A nanobody against a bacterial cupin protein

A glutamine in a loop near the end of the target chain gave this site its character, offering both an amide for hydrogen bonding and a side chain to lean against. Nearby lay strand and loop residues that were mostly small or aliphatic. The target was a cupin domain-containing protein from Pseudomonadota, possibly a single domain of it, and the binder was a 115-residue nanobody.

Target sequence: MVYQILDKSWRDRNLQWEPYSCDGRKQVEIFWLYDDRANGVGPCAALLRYTPGAFVPTHLHVGTELILVLEGELTNDSGCHSAGTLEICPAGSAHSLSSTQGCVFLVIWEQPVQLLSEPI

Starting nanobody: QVQLVESGGGLVQAGGSLRLSCAASGFTSDILAMAWYRQAPGKEREWVAAILLSENETKYADSVKGRFTISRDNAKNTVYLQMNSLKPEDTAVYYCYVLNRGKYWGQGTQVTVSA

Structure prediction before any mutation:
């Protein structure tokens, strides 16, 4: 499957967004690219859409997480990052993410994250 | 091979203190993070505190911030949880968690805080 993920018009025509509230996420939508997890272990990748005010609470990266911002701005612990920004989150690191105005980004997870907030 | 040995649990009155230890051995790659979780009867396991070894950073759940301190012995792969101003709500089995290439859990140590 070939995706024109940098083309906003292509994304608007071809993507079907689903709500995604895992790990304490609020106002987040997902489009799965691949999901190779078995019993909660293994890699997956998606496009995420943060609507205005969306966030995910602090979580531990069990494997490397890669984030490429495609549209809008994504806020992490080092600041606010616009389209074209690539973040590499090594295993053993932790962060939270938010977006005041909303954004779309590619995410690749080597492993599912571990929540460091109190569980719901 | 890999061993996590927790100690320091017990019975204490409210307002008291305990210090938990978790000695980690048998790891063949660098430890990336160490943490404490707890599970009260009838509840889900919840995160308490973590130390991120590559970042040399500590993090705490809001319910324990200011009362609990996570630390490690740099000469050993041992993580500690100093628990002060204990409350009955802190009663739980406390589990050590270690992340390297894999995820490892200890067997748990009981902490009971009486009113």
């Amino acid at each position: 499957m070939v995706y024109q993920i940098l083309d906003k018009s292509w994304r608007d025509r071809n993507l079907q967004w689903e709500p995604y509230s895992c790990d304490g996420r609020k106002q987040v939508e997902i489009f799965w690219l691949y999901d190779d997890r078995a019993n909660g272990v293994g890699p997956c990748a998606a496009l995420l859409r943060y609507t205005p005010g969306a966030f995910v609470p602090t979580h531990l990266h069990v494997g490397t997480e890669l984030i490429l911002v495609l549209e809008g701005e994504l806020t992490n612990d080092s600041g606010c990052h616009s389209a074209g920004t690539l973040e590499i989150c090594p295993a053993g690191s932790a962060h939270s993410l938010s977006s005041t105005q909303g954004c779309v980004f590619l995410v690749i997870w080597e492993q599912p994250v571990q929540l460091l907030s109190e569980p719901i | 091979q890999v061993q996590l040995v927790e100690s320091g649990g017990g019975l204490v009155q409210a307002g008291g203190s305990l210090r938990l230890s978790c000695a980690a051995s048998g790891f063949t790659s660098d430890i990336l993070a160490m943490a404490w979780y707890r599970q009260a009867p009838g509840k889900e396991r919840e995160w308490v505190a973590a130390i991120l070894l590559s970042e040399n950073e500590t993090k705490y759940a809001d319910s324990v911030k200011g009362r609990f301190t996570i630390s490690r012995d740099n000469a050993k792969n041992t993580v500690y949880l100093q628990m002060n101003s204990l409350k009955p709500e802190d009663t739980a089995v406390y589990y050590c968690y270690v992340l390297n290439r894999g995820k490892y859990w200890g067997q748990g140590t009981q902490v009971t805080v009486s009113a």

All structures and binding effects here were predicted by computation, and none was measured. Residues are numbered sequentially along each chain, not by an antibody scheme.

At the start, the binder's CDR loops met target Leu60, Val62 and Ala91. Its framework lay along the target's tail, with binder Tyr37 hydrogen-bonded to the glutamine, Gln114. Each mutant was made from the best design so far, the incumbent, and compared with it.

1. Binder arginine 101, in CDR3, was changed to glycine, and predicted binding was stronger. Neither residue made a lasting contact with the target, so contacts did not explain the gain. Glycine may have let the loop bend more comfortably. This mutant became the incumbent.

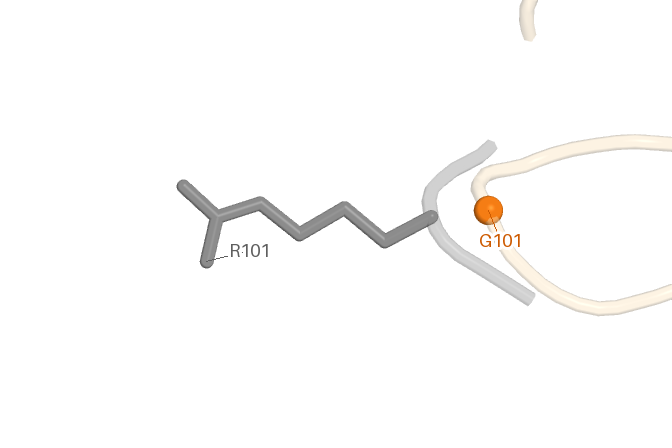
Arginine 101 to glycine, with no target residue near enough to draw; close-ups show old side chains in gray, new ones in orange and target residues in blue. Only one of the repeated predictions is pictured each time, with dashes for its possible hydrogen bonds; some don't hold up in repeat predictions, and the text doesn't count them.

2. The swap of binder leucine 52 to isoleucine, in CDR2, was predicted to be strongly deleterious. Leucine had only grazed target Leu60, Gly92 and Ala94, yet its isomer left the nanobody without a reliable docked position. Isoleucine branches closer to the backbone, which suggested that shape mattered here. The incumbent stayed.

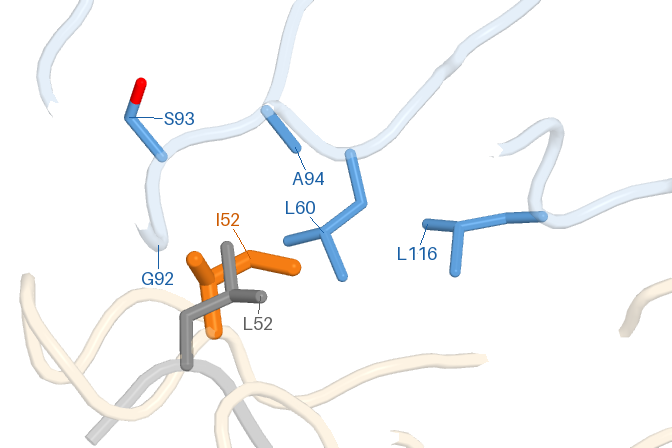
Leucine 52 to isoleucine, near target Leu60, Gly92, Ser93, Ala94 and Leu116.

3. Binder alanine 50 to arginine, in CDR2, was combined with tyrosine 97 to isoleucine, in CDR3. The mutant was predicted to bind far worse and was discarded. Ala50 had rested against target Leu116, and Tyr97 against target Leu60 and Gln114, but now no dependable complex emerged. A long, charged side chain beside a leucine, or the loss of the ring, could have been responsible.

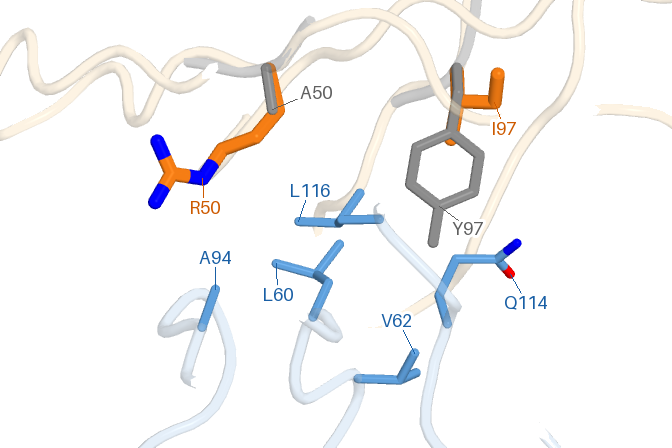
Alanine 50 to arginine and tyrosine 97 to isoleucine, overlaid on the earlier pose near target Leu60, Gln114 and Leu116.

4. With binder leucine 32 to phenylalanine, in CDR1, the modelled interface deteriorated sharply. Leucine had lain against target Ala91, whereas the mutant could not be placed with confidence. A rigid ring probably fitted this small-residue surface less well than leucine did. The swap was dropped.

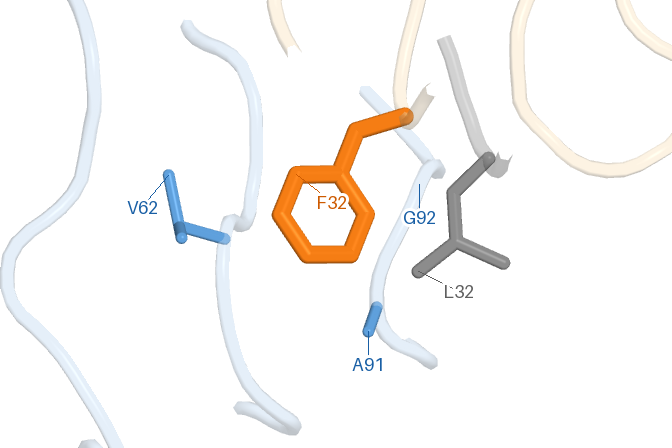
Leucine 32 to phenylalanine, near target Val62, Ala91 and Gly92.

5. Changing binder leucine 99 to tyrosine, in CDR3, made predicted binding much weaker. Leu99 had nestled against target Leu60 and Val62, and with tyrosine the docking became uncertain. That aliphatic patch plausibly had little room for a ring and little to offer a hydroxyl. Leucine was kept.

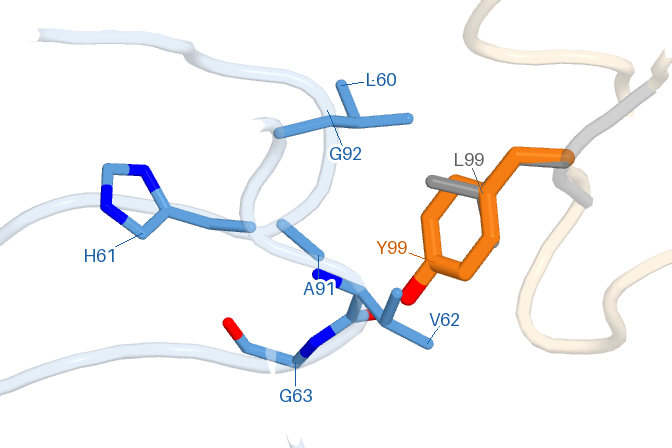
Leucine 99 to tyrosine, overlaid on the earlier pose near target Leu60, His61 and Val62.

6. Binder leucine 52 to arginine, together with tyrosine 97 to proline, was predicted to be severely deleterious. No credible pose replaced the contacts of Leu52 with target Leu60, Gly92 and Ala94, or of Tyr97 with target Leu60 and Gln114. Arginine brought charge to a nonpolar spot, and proline removed both a ring and a backbone hydrogen-bond donor. Either might have sufficed, and neither was retained.

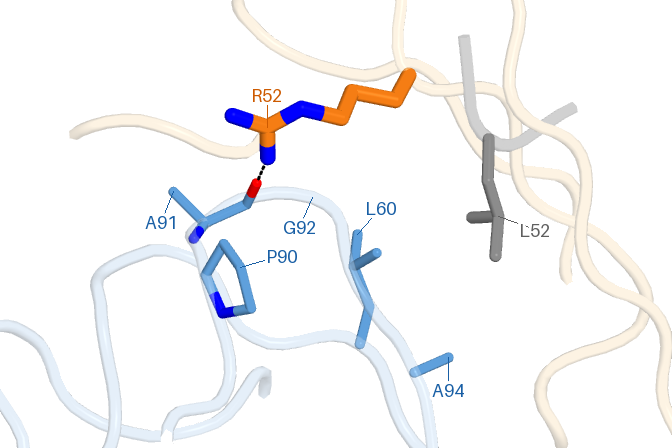
Leucine 52 to arginine, near target Leu60, Gly92 and Ala94.

7. Binder tyrosine 97 was changed to phenylalanine, and the modelled interface improved. The ring still met target Leu60 and Gln114, so the hydroxyl appeared dispensable, and may have been costly to bury. Elsewhere, binder Lys103 gained a hydrogen bond to target Gln114 and binder Leu32 reached target Gly92, while binder Lys59 left target Ala94. The mutant became the incumbent.

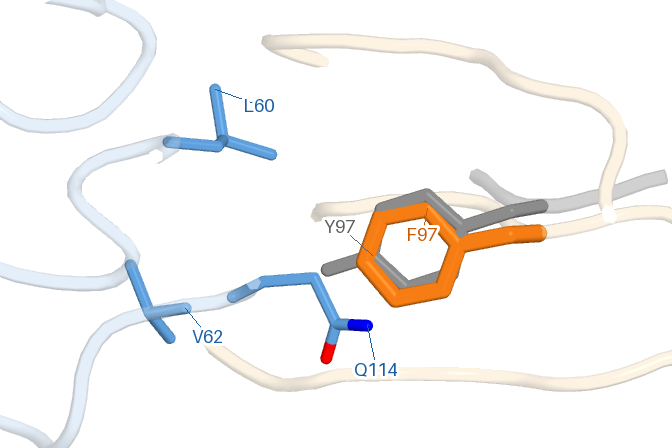
Tyrosine 97 to phenylalanine, near target Leu60, Val62 and Gln114.

8. A mutant pairing binder leucine 32 to valine with glutamate 55 to valine, in CDR2, was predicted to bind worse. The shorter Val32 kept target Gly92 but lost Ala91, while Val55 touched target Ser93 as glutamate had. Reduced reach at 32 or lost polarity at 55 could each have contributed. The incumbent stood.

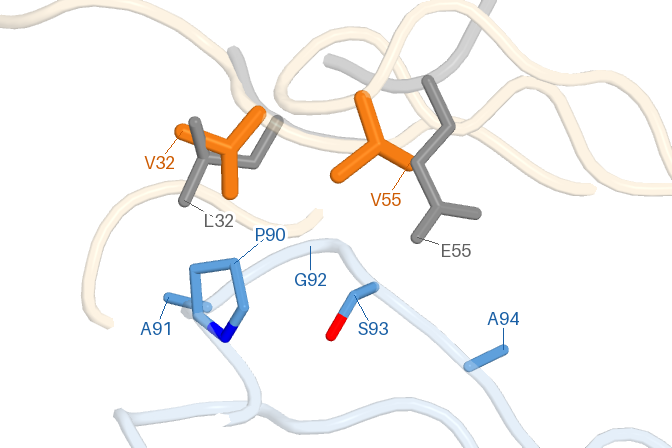
Leucine 32 and glutamate 55, each changed to valine, beside target Pro90 to Ala94.

9. Binder leucine 32 to threonine and alanine 33 to methionine, both in CDR1, left predicted binding far weaker. Leu32 had covered target Ala91 and Gly92, and Ala33 had abutted target Leu60. The mutant found no trustworthy placement, perhaps because threonine was too short and polar, or methionine too long. Both swaps were set aside.

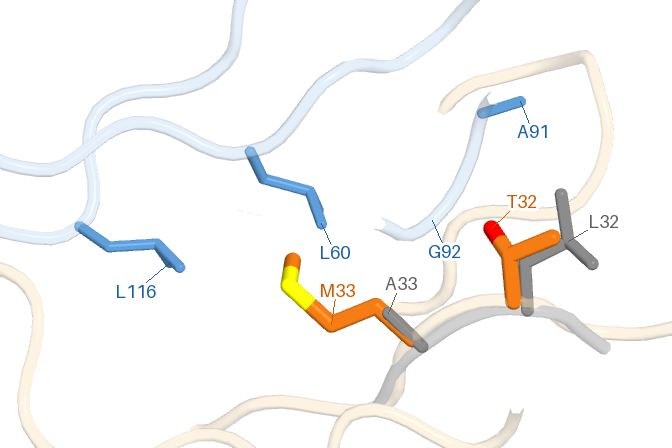
Leucine 32 to threonine and alanine 33 to methionine, overlaid on the earlier pose near target Leu60, Ala91, Gly92 and Leu116.

10. Binder serine 54 to isoleucine, in CDR2, came with lysine 103 to proline, in CDR3, and the pair was predicted to be beneficial. Ser54 had skimmed target Ala91, Gly92 and Ser93, whereas isoleucine settled on Gly92. Proline kept lysine's contact with target Val62 but gave up Gln114, hydrogen bond included. Binder Trp105 now met target Gln114, binder Asp62 came near the like-charged target Glu118, and binder Leu32 and Lys59 lost target Gly92 and Thr58, respectively. Better packing or a stiffer CDR3 may have outweighed the losses. Both swaps passed into the new incumbent.

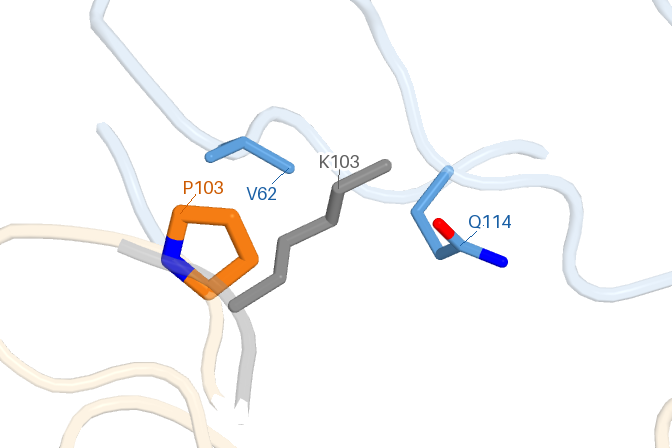
Lysine 103 to proline, near target Val62 and Gln114.

11. After binder leucine 99 to methionine and proline 103 to tyrosine, the modelled interface deteriorated badly. Both original residues had touched target Val62, with Leu99 also on Leu60, and the mutant had no well-defined pose. Two longer side chains may have crowded the same valine, though their effects could not be separated. The incumbent was unchanged.

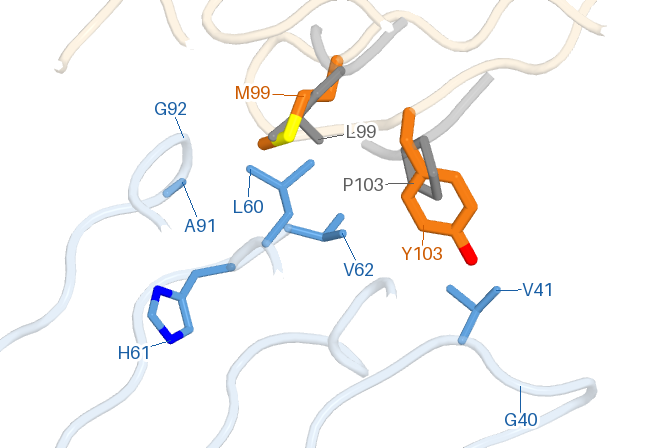
Leucine 99 to methionine and proline 103 to tyrosine, near target Val41, Leu60 and Val62.

12. Binder proline 103 to arginine was predicted to be deleterious. Arginine held on to target Val62 and added a hydrogen bond to the backbone of target Gly40, but the backbone hydrogen bond from binder Asp62 to target Glu118 disappeared. The new bond apparently did not repay that loss, or the loss of proline's rigidity. Proline remained.

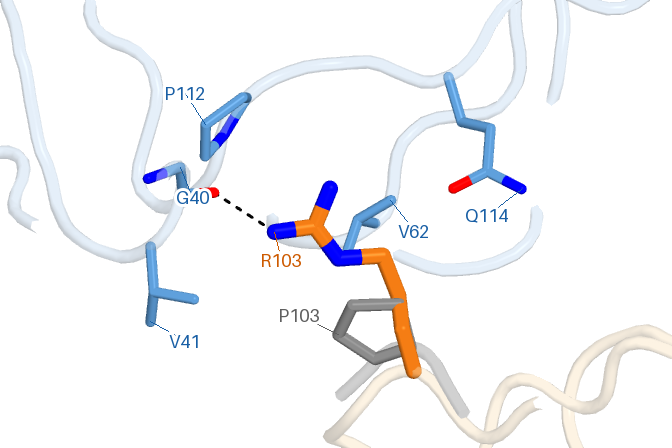
Proline 103 to arginine, near target Gly40, Val41, Val62 and Gln114.

13. Binder leucine 99 to valine and glycine 102 to methionine, both in CDR3, gave a mutant predicted to bind better. Valine kept target Val62 but no longer reached Leu60. Methionine brushed target Val41, Val62 and Gln111, where glycine had made no steady contact, and binder Ile54 slipped off target Gly92. The loop may have sat more easily around Val62, but neither swap could be credited alone. This became the incumbent.

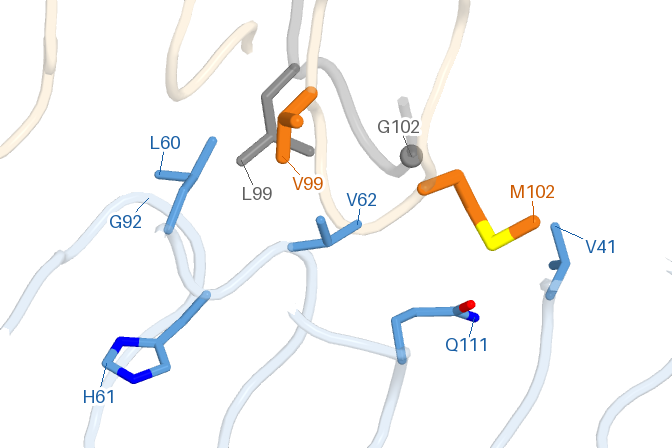
Leucine 99 to valine and glycine 102 to methionine, near target Val41, Leu60, Val62 and Gln111.

14. When binder leucine 32 to phenylalanine was joined by glycine 101 to proline, predicted binding was much weaker. Phe32 met target Ala91 as leucine had, and Pro101 lightly touched target Val62, Gly63, Ala91 and Gln111, as glycine by now did. These unchanged contacts gave no explanation. Phenylalanine had already fared poorly alone in mutant 4, so proline's share was unknown. Neither was adopted.

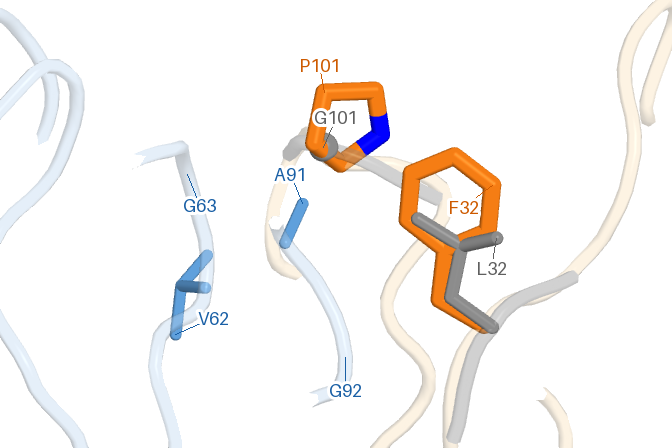
Leucine 32 to phenylalanine and glycine 101 to proline, near target Val62, Gly63, Ala91 and Gly92.

15. The combination of binder glutamate 55 to isoleucine and proline 103 to phenylalanine was predicted to bind far worse. In the incumbent, Glu55 lay on target Ser93 and hydrogen-bonded to the backbone of target Ala94, while Pro103 met target Val41 and Val62. The mutant could not be docked reliably. Isoleucine's side chain could not supply that bond, and phenylalanine may have been too bulky. The incumbent held.

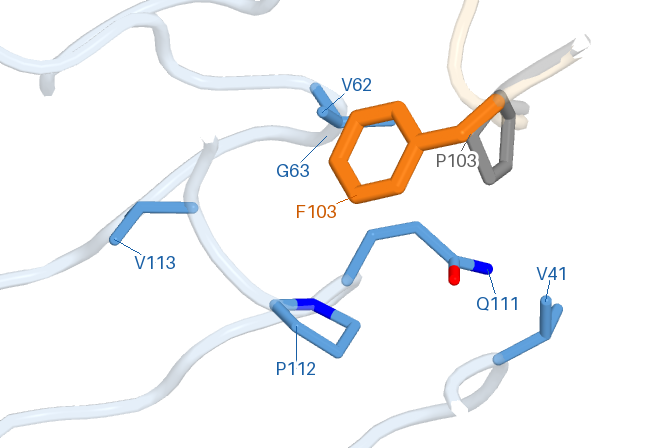
Proline 103 to phenylalanine, overlaid on the earlier pose near target Val41, Val62 and Gln111.

16. Binder leucine 52 to phenylalanine, with glycine 101 to alanine, was predicted to be highly deleterious. The ring pressed on target Leu60, Ala94 and Leu116, which leucine had only grazed, and Ala101 kept glycine's light contacts. Binder Glu55, however, lost both target Ser93 and its hydrogen bond to target Ala94. The ring may have displaced this neighbour, though alanine could also have mattered. The mutant was discarded.

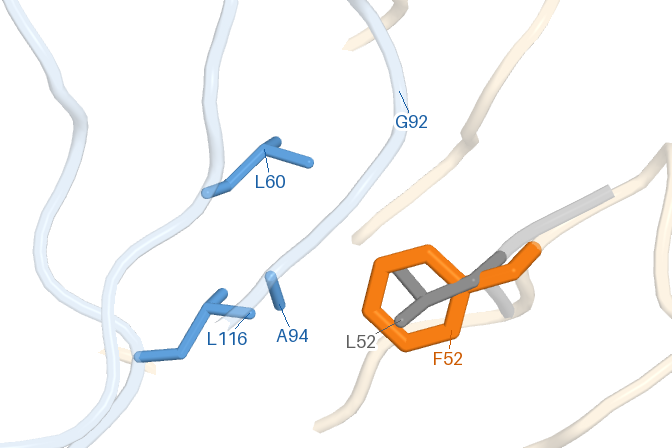
Leucine 52 to phenylalanine, near target Leu60, Gly92, Ala94 and Leu116.

17. Binder leucine 52 to tyrosine made predicted binding far weaker. Tyrosine also bore more firmly on target Leu60, Ala94 and Leu116, and binder Glu46 drew away from the like-charged target Glu118. Both changes looked favorable, so contacts did not account for the result. Together with the other swaps at 52, it suggested a space suited to leucine's particular shape. The incumbent stayed.

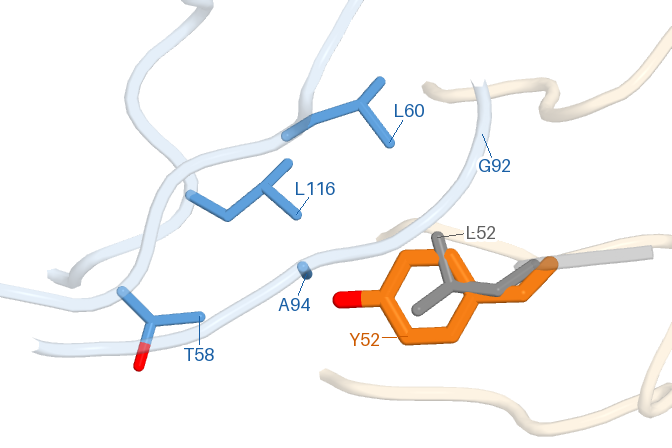
Leucine 52 to tyrosine, near target Thr58, Leu60, Gly92, Ala94 and Leu116.

The best design overall was mutant 13, which had a confidently modelled interface and was predicted to bind far better than the start. It carried serine 54 to isoleucine, tyrosine 97 to phenylalanine, leucine 99 to valine, arginine 101 to glycine, glycine 102 to methionine and lysine 103 to proline.

Final nanobody: QVQLVESGGGLVQAGGSLRLSCAASGFTSDILAMAWYRQAPGKEREWVAAILLIENETKYADSVKGRFTISRDNAKNTVYLQMNSLKPEDTAVYYCFVVNGMPYWGQGTQVTVSA

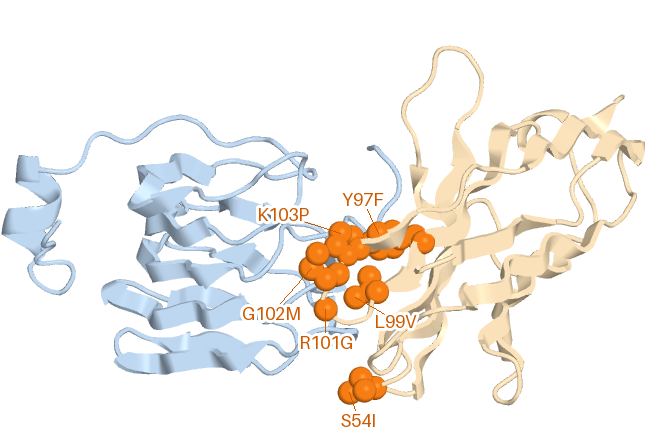
The final complex, with the target in pale blue, the binder in pale orange and the side chains that differ from the start as orange spheres.

Around target Leu60 and Val62, the predictions favored closely fitting nonpolar side chains. Binder Phe97 bridged target Leu60 and Gln114, binder Ala33 met target Leu60, and compact Val99 and Pro103 lay on target Val62. Glycine was preferred to arginine at binder position 101. Val99, Pro103, Ile54 and Met102 all arrived in pairs, so their individual worth was less certain.

Along target Ala91 to Ala94, the predictions favored leucine at binder positions 32 and 52, and glutamate at 55 with its hydrogen bond to the target backbone. The target's tail was held by framework residues that were never varied. Binder Tyr37 hydrogen-bonded to target Gln114 and the Leu115 backbone, binder Trp105 leaned on target Gln114, and binder Trp47 covered target Leu116 and Ser117. Binder Asp62 and Ser63 hydrogen-bonded to target Glu118, although the charges of binder Asp62 and Glu46 remained close to it.

The predictions argued against rings at binder positions 32, 52 and 99, against isoleucine at 52, and against exchanging Pro103 for something large. They favored fit over bulk, since an extra hydrogen bond or firmer packing repeatedly came with weaker predicted binding.